Biochemist: The surface this antibody Fv covers is largely helical, with leucine and isoleucine side chains among charged ones. It belongs to a replication associated protein from Staphylococcus haemolyticus.

The target sequence is: MKSVKEISEELEVSKQTVFNNIKRLNIETVKQDNTSFIKNDVDVEKIIQRVIRNKKKYGFESANVSSEKVKTDNKKKRI

The starting design is: VH: QVQLVQSGGGVVQPGRSLKLSCLASGYTIEEYSHNWVKQRPGRGLEWIGRISRFSGRTHYNQDFKDRFTISRDKSKNTLYLQMNSLRPEDTAVYYCARGEVIAIEDWGQGTLVTVSS VL: DIQMTQSPSTLSASVGDRVTITCKASENVYYYVSWYQQKPGKAPKLLIYGASFLETGVPSRFSGSGSGTDFTLTISSLQPDDFATYYCGQKRSGKLTFGQGTKVEVK

Computed backbone of the complex, before any changes:
Amino acid sequence: MKSVKEISEELEVSKQTVFNNIKRLNIETVKQDNTSFIKNDVDVEKIIQRVIRNKKKYGFESANVSSEKVKTDNKKKRI
Amino acid sequence: QVQLVQSGGGVVQPGRSLKLSCLASGYTIEEYSHNWVKQRPGRGLEWIGRISRFSGRTHYNQDFKDRFTISRDKSKNTLYLQMNSLRPEDTAVYYCARGEVIAIEDWGQGTLVTVSS
Amino acid sequence: DIQMTQSPSTLSASVGDRVTITCKASENVYYYVSWYQQKPGKAPKLLIYGASFLETGVPSRFSGSGSGTDFTLTISSLQPDDFATYYCGQKRSGKLTFGQGTKVEVK
Repeated sequence: MKSVKEISEELEVSKQTVFNNIKRLNIETVKQDNTSFIKNDVDVEKIIQRVIRNKKKYGFESANVSSEKVKTDNKKKRI
Repeated sequence: QVQLVQSGGGVVQPGRSLKLSCLASGYTIEEYSHNWVKQRPGRGLEWIGRISRFSGRTHYNQDFKDRFTISRDKSKNTLYLQMNSLRPEDTAVYYCARGEVIAIEDWGQGTLVTVSS
Repeated sequence: DIQMTQSPSTLSASVGDRVTITCKASENVYYYVSWYQQKPGKAPKLLIYGASFLETGVPSRFSGSGSGTDFTLTISSLQPDDFATYYCGQKRSGKLTFGQGTKVEVK
């Protein structure tokens, strides 16, 4: 199993960006100890591929698909 | 347009320190991650470390962690590599490069450092 | 650290040849692989990211494939501009490691 947090850190995107892609792919998550996990590597690979494809579409400066104001407050401004 | 212009190299004696500079133009350095890469003459590429966008957190190849420090100055739009206790094996071209997701897209021209007595 | 093993180290080829370079990761790196081209005296240039996505401005004769531990860069019909050294790199867990390089030279 691989956590949403790990995927977000590896891809340098918000956890919300990863969750949005999980939702679009209809992938199930398992919650353990307040952490969301992806059960198998095939699903992890699908999520990773989709995030990478979206990055190409929106260019280097767009870390997520966030014209909708659904974004991590911190990744573009401050942290 | 994106450009990374490097400076600060040269010939130094073993045991000395040197600070390399990487001036970015066409973008704001705080918004992107940056990497430093070493290439010894006639050899392959070796990653030194990265400074992460926004947070400025640094991550290092263990081979360099104790002697090399990556930093940035957003007011000058410049990345730095501080190299301490230089050894002859540190003789190399040093690249700064912008990279975010899984790849390094934009590379500076490289800076030659020669460590020789 | 994740080790990337590239083969061959040197490859002699002629213009028009199909060139294949492989890269093996010591552990699963998913799609976190990129390919770079470097010519003497020049900085590396990104060709492929995410194992198979072509960087803007890179000729379509370049392609990448693979996931997990086994990755391939292919040049479908080698051109004079393609004689260079090629590197794979992986960035799983935020630490980048490169293969040792493949020099593609004139036969």

How do they meet?

Structural biologist: Binder residues carry H: or L: for the heavy or light chain, numbered sequentially along each, and target residues have no prefix. Light-chain aromatics lie along the helix bearing Ile48 and Ile52, while the heavy chain reaches Glu12, Ile52, Lys55 and Phe60. All structures and outcomes here are computed, not measured.

Biochemist: Each candidate builds on the running best, initially the starting design. What is the expected outcome of L:Y30R?

Structural biologist: Binding is likely impaired. L:Tyr30, in CDR-L1, rests against Lys2, Asp41, Val44, Glu45 and Ile48 and hydrogen-bonds to Asp41. Arginine might seem suited to the acidic neighbours, but probably cannot replace the ring's packing. No reliable pose emerges to check that.

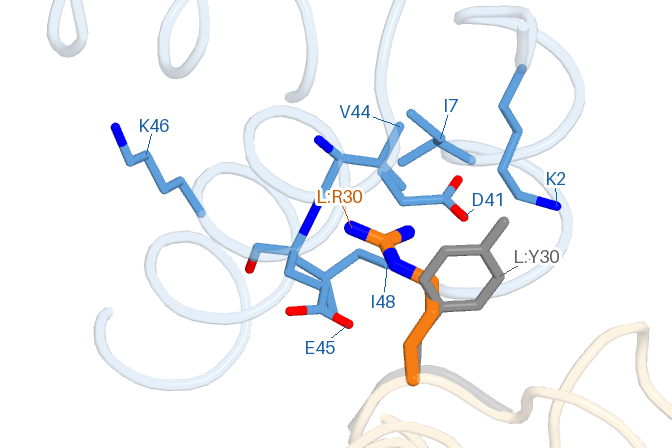
L:Y30R is laid onto the earlier pose near Asp41, Val44 and Ile48, with the old side chain gray, the new one orange and target residues blue. Throughout, dashed lines are the polar contacts of just the one model drawn; a bond that most other predictions lack is treated as absent in the text.

Biochemist: Does binding survive H:G99D intact?

Structural biologist: Yes, and it is predicted to improve, so this becomes the running best. Neither glycine nor aspartate keeps a steady target contact at this CDR-H3 position. Replacing a flexible glycine may restrain the loop, but the contacts do not explain the gain.

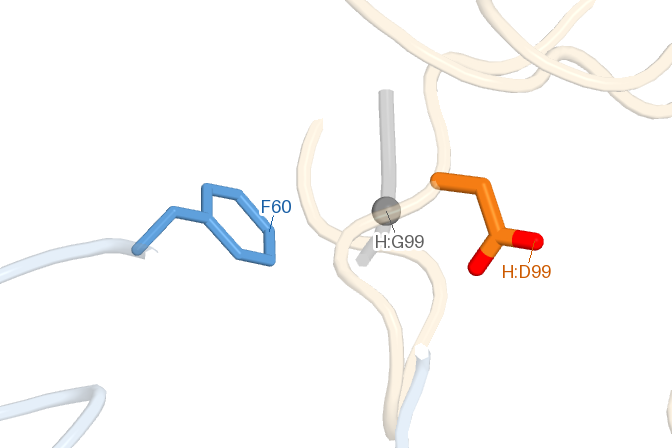
H:G99D is shown with the target's Phe60.

Biochemist: Explain what H:S55I, L:Y30R and L:Y32V together do to binding.

Structural biologist: They greatly impair predicted binding, and the complex cannot be placed reliably. H:Ser55 in CDR-H2 has no lasting contact, but L:Tyr32 in CDR-L1 hydrogen-bonds to Glu10 and lies against Glu10, Leu11 and Ile48. L:Y30R is already unfavorable alone; removing another ring may compound that, though the shares are unknown.

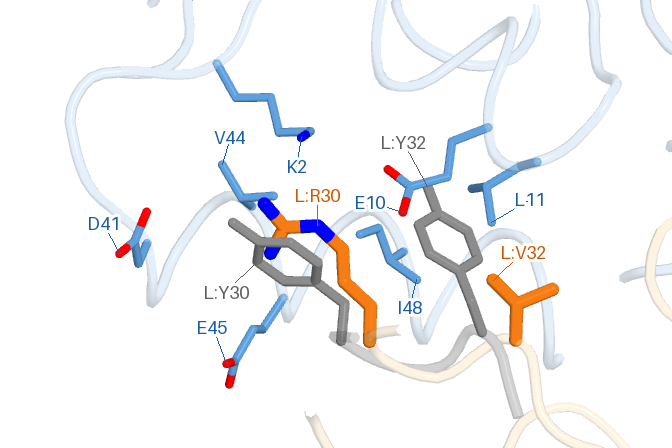
L:Y30R and L:Y32V are shown with Glu10, Leu11, Asp41 and Ile48.

Biochemist: Do H:S55Q, H:E105K and L:Y32F reduce the binder's hold?

Structural biologist: Yes, the modelled hold is much reduced. H:Gln55 makes no steady contact. In CDR-H3, lysine removes the salt bridge from H:Glu105 to Lys56, while L:Phe32 keeps the ring's packing but lacks the hydroxyl that bonds to Glu10. The pose shifts, breaking the L:Glu55 bridge to Lys56 and the L:Ser67 hydrogen bond to Glu45. Contacts gained with Glu10, Leu11 and Glu12 apparently fail to compensate, and no single edit can be blamed.

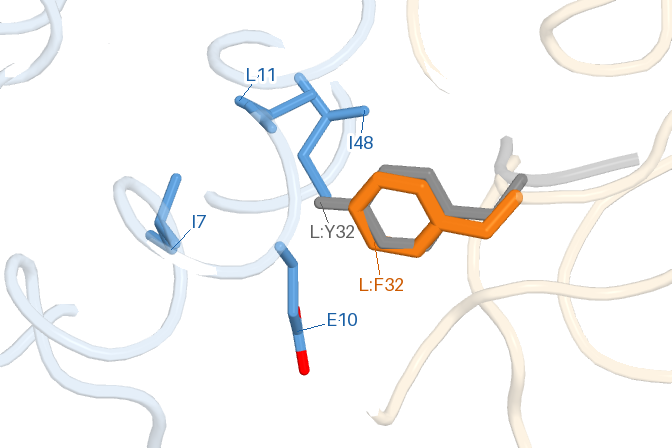
L:Y32F is shown with Ile7, Glu10, Leu11 and Ile48.

Biochemist: Following H:R53P, how does the binder compare with the running best?

Structural biologist: It is predicted to bind worse. H:Arg53 in CDR-H2 forms a salt bridge with Glu12 and hydrogen-bonds to its backbone. Proline can do neither and only grazes it. The binder also moves, and L:Tyr30 loses its bond and packing with Asp41, so the arginine may help set the overall orientation.

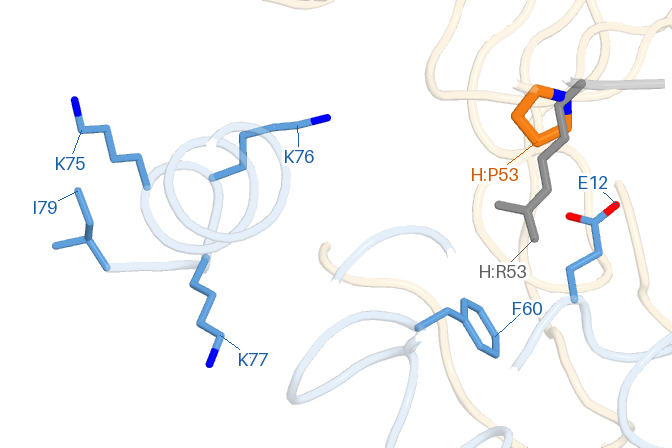
H:R53P is shown with target residues including Glu12 and Phe60.

Biochemist: Which direction does affinity move with H:Y32F?

Structural biologist: Computed affinity stays about level, so the edit is not kept. H:Tyr32 in CDR-H1 leans on Phe60, whereas phenylalanine has no steady partner. That contact seems to contribute little.

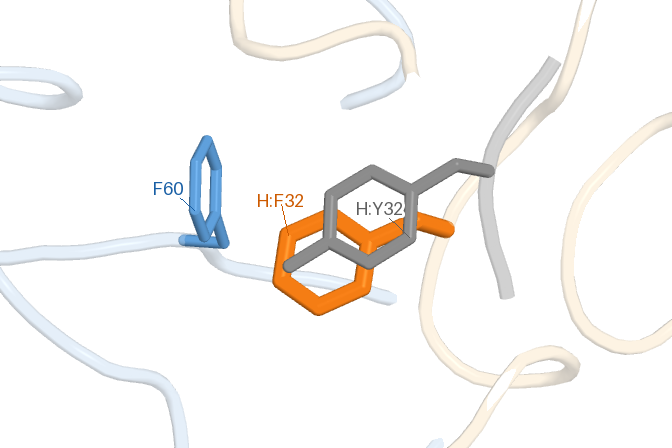
H:Y32F is shown with Phe60.

Biochemist: What is the expected outcome of H:E31D, H:V101Q and L:Y30I?

Structural biologist: Binding is likely much impaired, with no dependable pose. H:Glu31 in CDR-H1 has no steady contact to lose, but H:Val101 in CDR-H3 sits against Leu11, Glu12 and Lys55. Making it polar could be costly, as could removing the L:Tyr30 ring; this candidate cannot separate them.

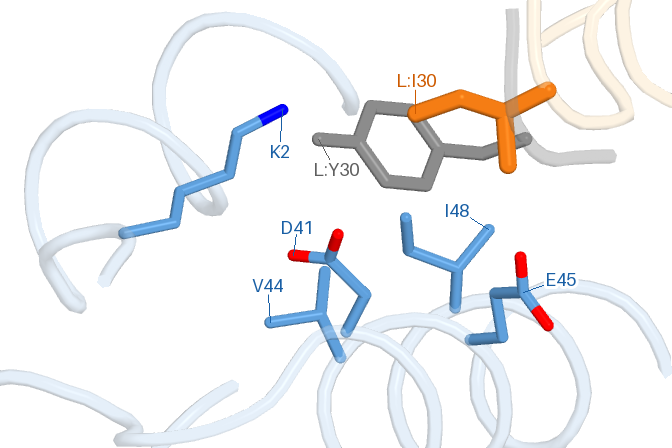
L:Y30I is shown with Lys2, Asp41, Val44, Glu45 and Ile48.

Biochemist: Does binding survive H:E31F, L:Y49Q and L:F53Y intact?

Structural biologist: No, it is predicted to weaken sharply. The framework residue L:Tyr49 covers Ile52 and Lys56, whereas glutamine only brushes Lys55. In CDR-L2, L:Tyr53 retains Ile52 and Arg53 but trades Gln49 for Lys56. H:Phe31 scarcely reaches Thr72. L:Leu54 gains a backbone hydrogen bond to Lys56, and L:Ser67 loses its bond to Glu45. Reduced cover over Ile52 is a plausible cause, though not isolated.

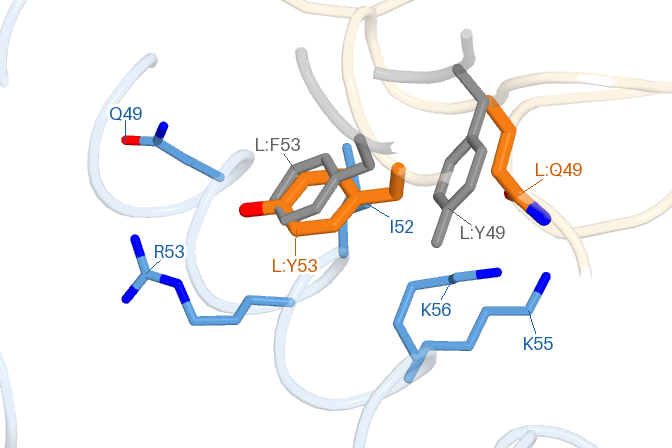
L:F53Y and L:Y49Q are shown with Gln49, Ile52, Arg53, Lys55 and Lys56.

Biochemist: Explain what L:Y30I does alone.

Structural biologist: It severely impairs predicted binding and leaves the pose uncertain. This edit could therefore account for the loss when it accompanies H:E31D and H:V101Q, without clearing those edits. Hydrophobicity seems insufficient here: branched isoleucine probably cannot span the patch that tyrosine covers.

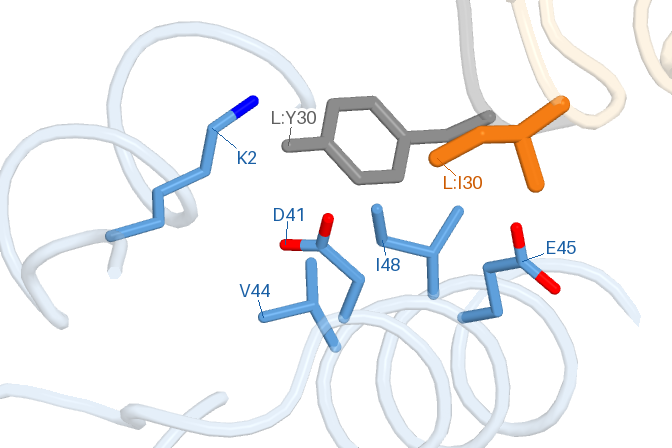
L:Y30I is shown amid Lys2, Asp41, Val44, Glu45 and Ile48.

Biochemist: Does H:S33Y loosen the hold on the target?

Structural biologist: No, the expected hold is about the same, and the running best stands. H:Ser33 in CDR-H1 just skims Glu12; tyrosine presses against it, and the pose shifts. More contact brings no evident benefit here.

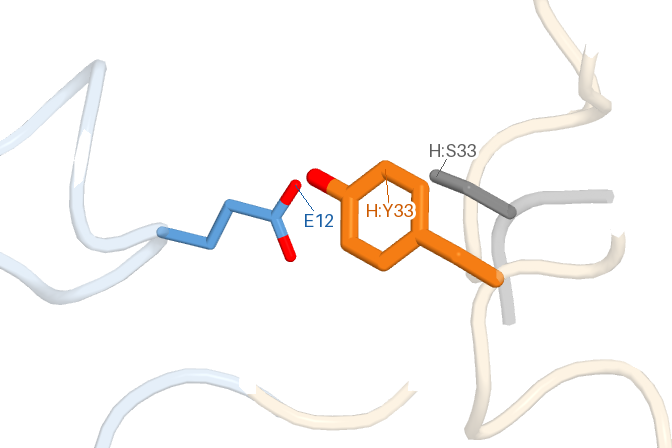
H:S33Y is shown with Glu12.

Biochemist: Following L:R92A, how does the binder compare?

Structural biologist: It binds worse in the prediction. L:Arg92 in CDR-L3 sits near the similarly charged Lys2, so removing it might look helpful. However, it bridges to Glu10 in the starting design, and alanine hardly reaches that residue. Lost attraction may be the reason, although that bridge is not steady in the running best.

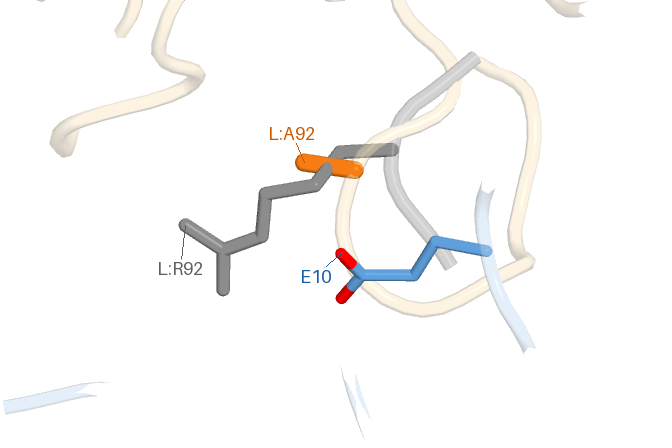
L:R92A is shown with Glu10.

Biochemist: Which way does affinity move with L:Y30F?

Structural biologist: Predicted affinity falls a long way. Phenylalanine still meets Lys2, Asp41, Val44 and Ile48, but loses the hydrogen bond to Asp41 and the packing against Glu45. Together with the arginine and isoleucine results, this suggests that the site prefers both the ring and its hydroxyl.

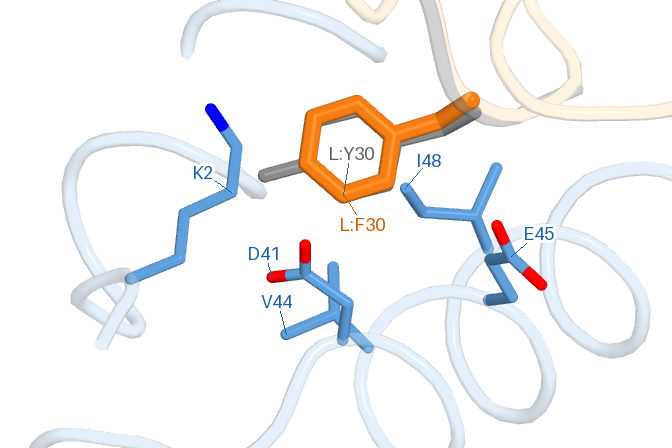
L:Y30F is shown with Lys2, Asp41, Val44, Glu45 and Ile48.

Biochemist: Give the expected outcome of L:Y49W.

Structural biologist: Binding is likely far weaker. Tryptophan contacts Ile52 and Lys56 as tyrosine does, but the pose changes: L:Ser93 gains a hydrogen bond to Glu10 while L:Ser67 loses its bond to Glu45. The larger ring may push the light chain into a poorer fit.

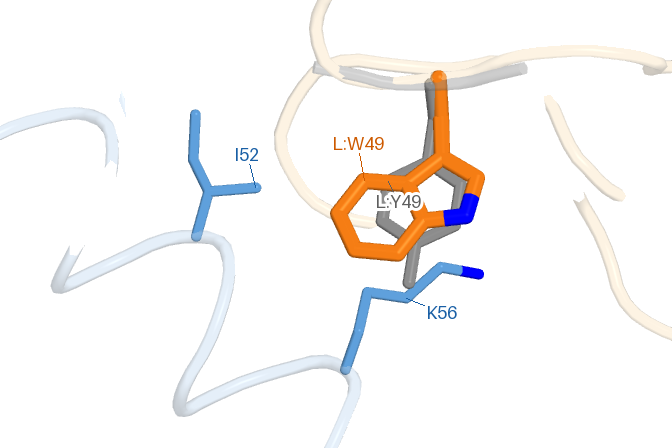
L:Y49W is shown with Ile52 and Lys56.

Biochemist: Does binding survive H:S33G intact?

Structural biologist: Yes, computed binding improves, and the edit joins H:G99D in the running best. Serine's faint contact with Glu12 disappears, H:Val101 leaves Lys55, and L:Tyr30 loses its hydrogen bond to Asp41. These losses do not explain the gain. They also caution against attributing the preference for L:Tyr30 to that bond alone.

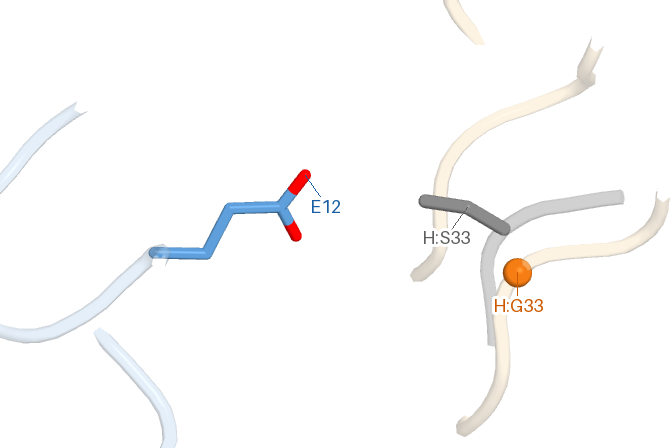
H:S33G is shown with Glu12.

Biochemist: Explain what H:Y32F does on this background.

Structural biologist: It again leaves predicted binding essentially unchanged and is not carried forward. Neither ring now contacts the target steadily, consistent with a dispensable hydroxyl.

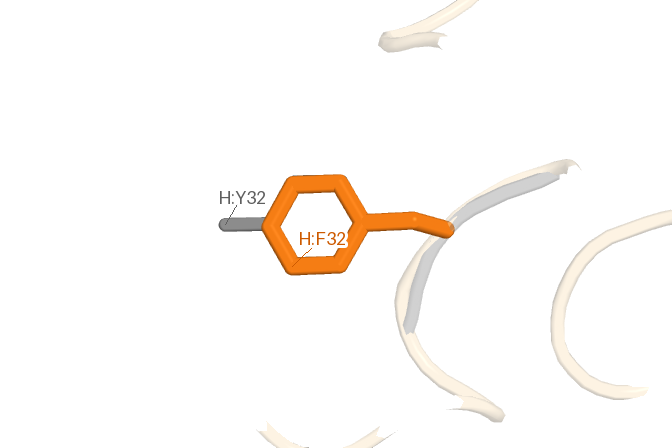
H:Y32F is shown with the old binder laid onto the new pose and no target residue near enough to draw.

Biochemist: Does H:E31D reduce the hold?

Structural biologist: No, the modelled hold is comparable, and the running best stays. The edit shortens the side chain while keeping its charge, and neither version has a lasting target partner.

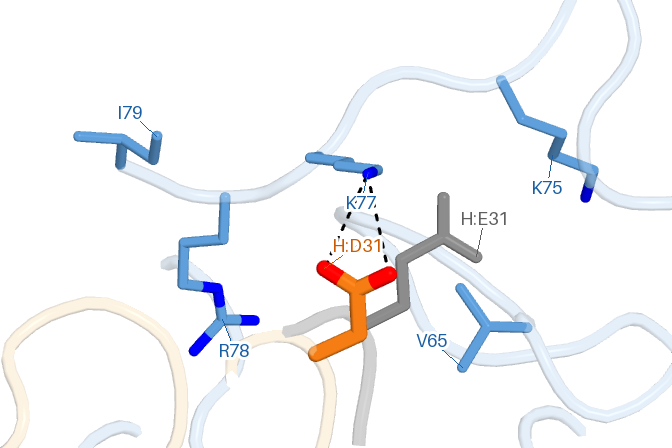
H:E31D is shown with Val65, Lys75, Lys77, Arg78 and Ile79.

Biochemist: Following H:E31D, H:V101Q and L:R92Y, how does the binder compare?

Structural biologist: It is predicted to bind far worse, despite new hydrogen bonds. H:Gln101 keeps valine's contacts with Leu11 and Glu12, loses the one with Phe60 and bonds to the Glu10 backbone. L:Tyr92 bonds to Lys2 and rests on Glu10, which arginine only grazes. L:Tyr30 also regains its bond to Asp41. Since H:E31D is neutral alone, suspicion falls on the other edits. Burying a polar amide or removing a positive charge could be costly, but the contacts do not settle it.

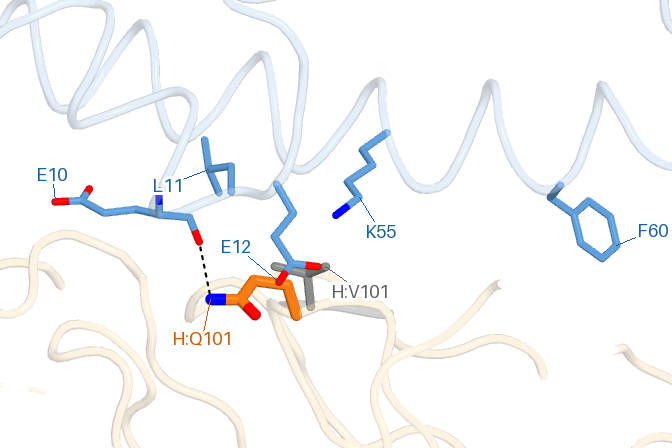
H:V101Q is shown with Glu10, Leu11, Glu12, Lys55 and Phe60.

Biochemist: Which direction does affinity move with H:E30T, H:E31F and L:Y31I?

Structural biologist: Predicted affinity rises, and all three edits enter the running best. In CDR-L1, L:Ile31 keeps tyrosine's contacts with Glu45 and Gln49 and adds Ile48 as the pose shifts. Neither CDR-H1 position has a steady contact before or after. Added hydrophobic packing is a reasonable explanation, but removing two negative charges may matter too, and no edit is isolated.

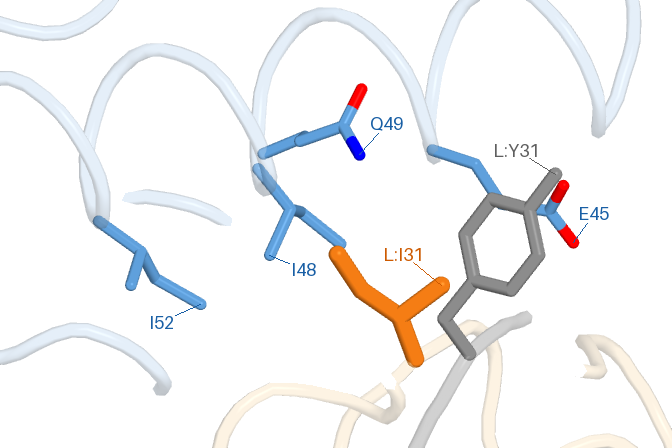
L:Y31I is shown with Glu45, Ile48, Gln49 and Ile52.

Biochemist: Which design is best overall?

Structural biologist: The one carrying H:E30T, H:E31F, H:S33G, H:G99D and L:Y31I. It is predicted to bind far better than the start, with a confidently modelled interface.

Its sequence is: VH: QVQLVQSGGGVVQPGRSLKLSCLASGYTITFYGHNWVKQRPGRGLEWIGRISRFSGRTHYNQDFKDRFTISRDKSKNTLYLQMNSLRPEDTAVYYCARDEVIAIEDWGQGTLVTVSS VL: DIQMTQSPSTLSASVGDRVTITCKASENVYIYVSWYQQKPGKAPKLLIYGASFLETGVPSRFSGSGSGTDFTLTISSLQPDDFATYYCGQKRSGKLTFGQGTKVEVK

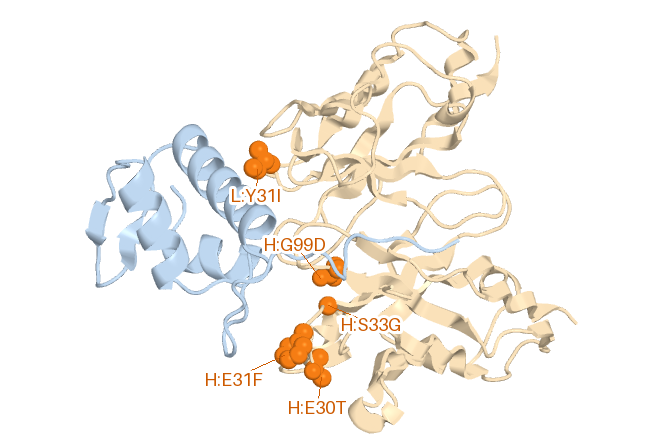
The whole final complex is shown with the target pale blue, the binder pale orange and side chains that differ from the start as orange spheres.

Biochemist: What does this target want from a binder?

Structural biologist: The predictions favor closely fitted aromatic and aliphatic side chains over Leu11, Val44, Ile48 and Ile52. The clearest preferences are L:Tyr30, where arginine, isoleucine and even phenylalanine fall short, and L:Tyr49, where tryptophan fares badly. L:Ile31, L:Tyr32, L:Phe53, H:Val101 and H:Ile102 complete that cover, though their individual contributions are not isolated.

Around it, they favor positive charges and hydrogen-bond donors facing the target's acids: H:Arg50 and H:Arg53 at Glu12, L:Tyr32 at Glu10, L:Asn28 at Asp41 and L:Ser67 at Glu45. They also prefer H:Gly33, H:Asp99 and L:Arg92, although none has a steady target contact in the final model.

They argue against replacing L:Tyr30, enlarging L:Tyr49 or removing H:Arg53 or L:Arg92. Less directly, they discourage glutamine in place of H:Val101 and reversing the charge of H:Glu105, both seen only in combinations. Extra contacts or hydrogen bonds alone are no assurance of better predicted binding.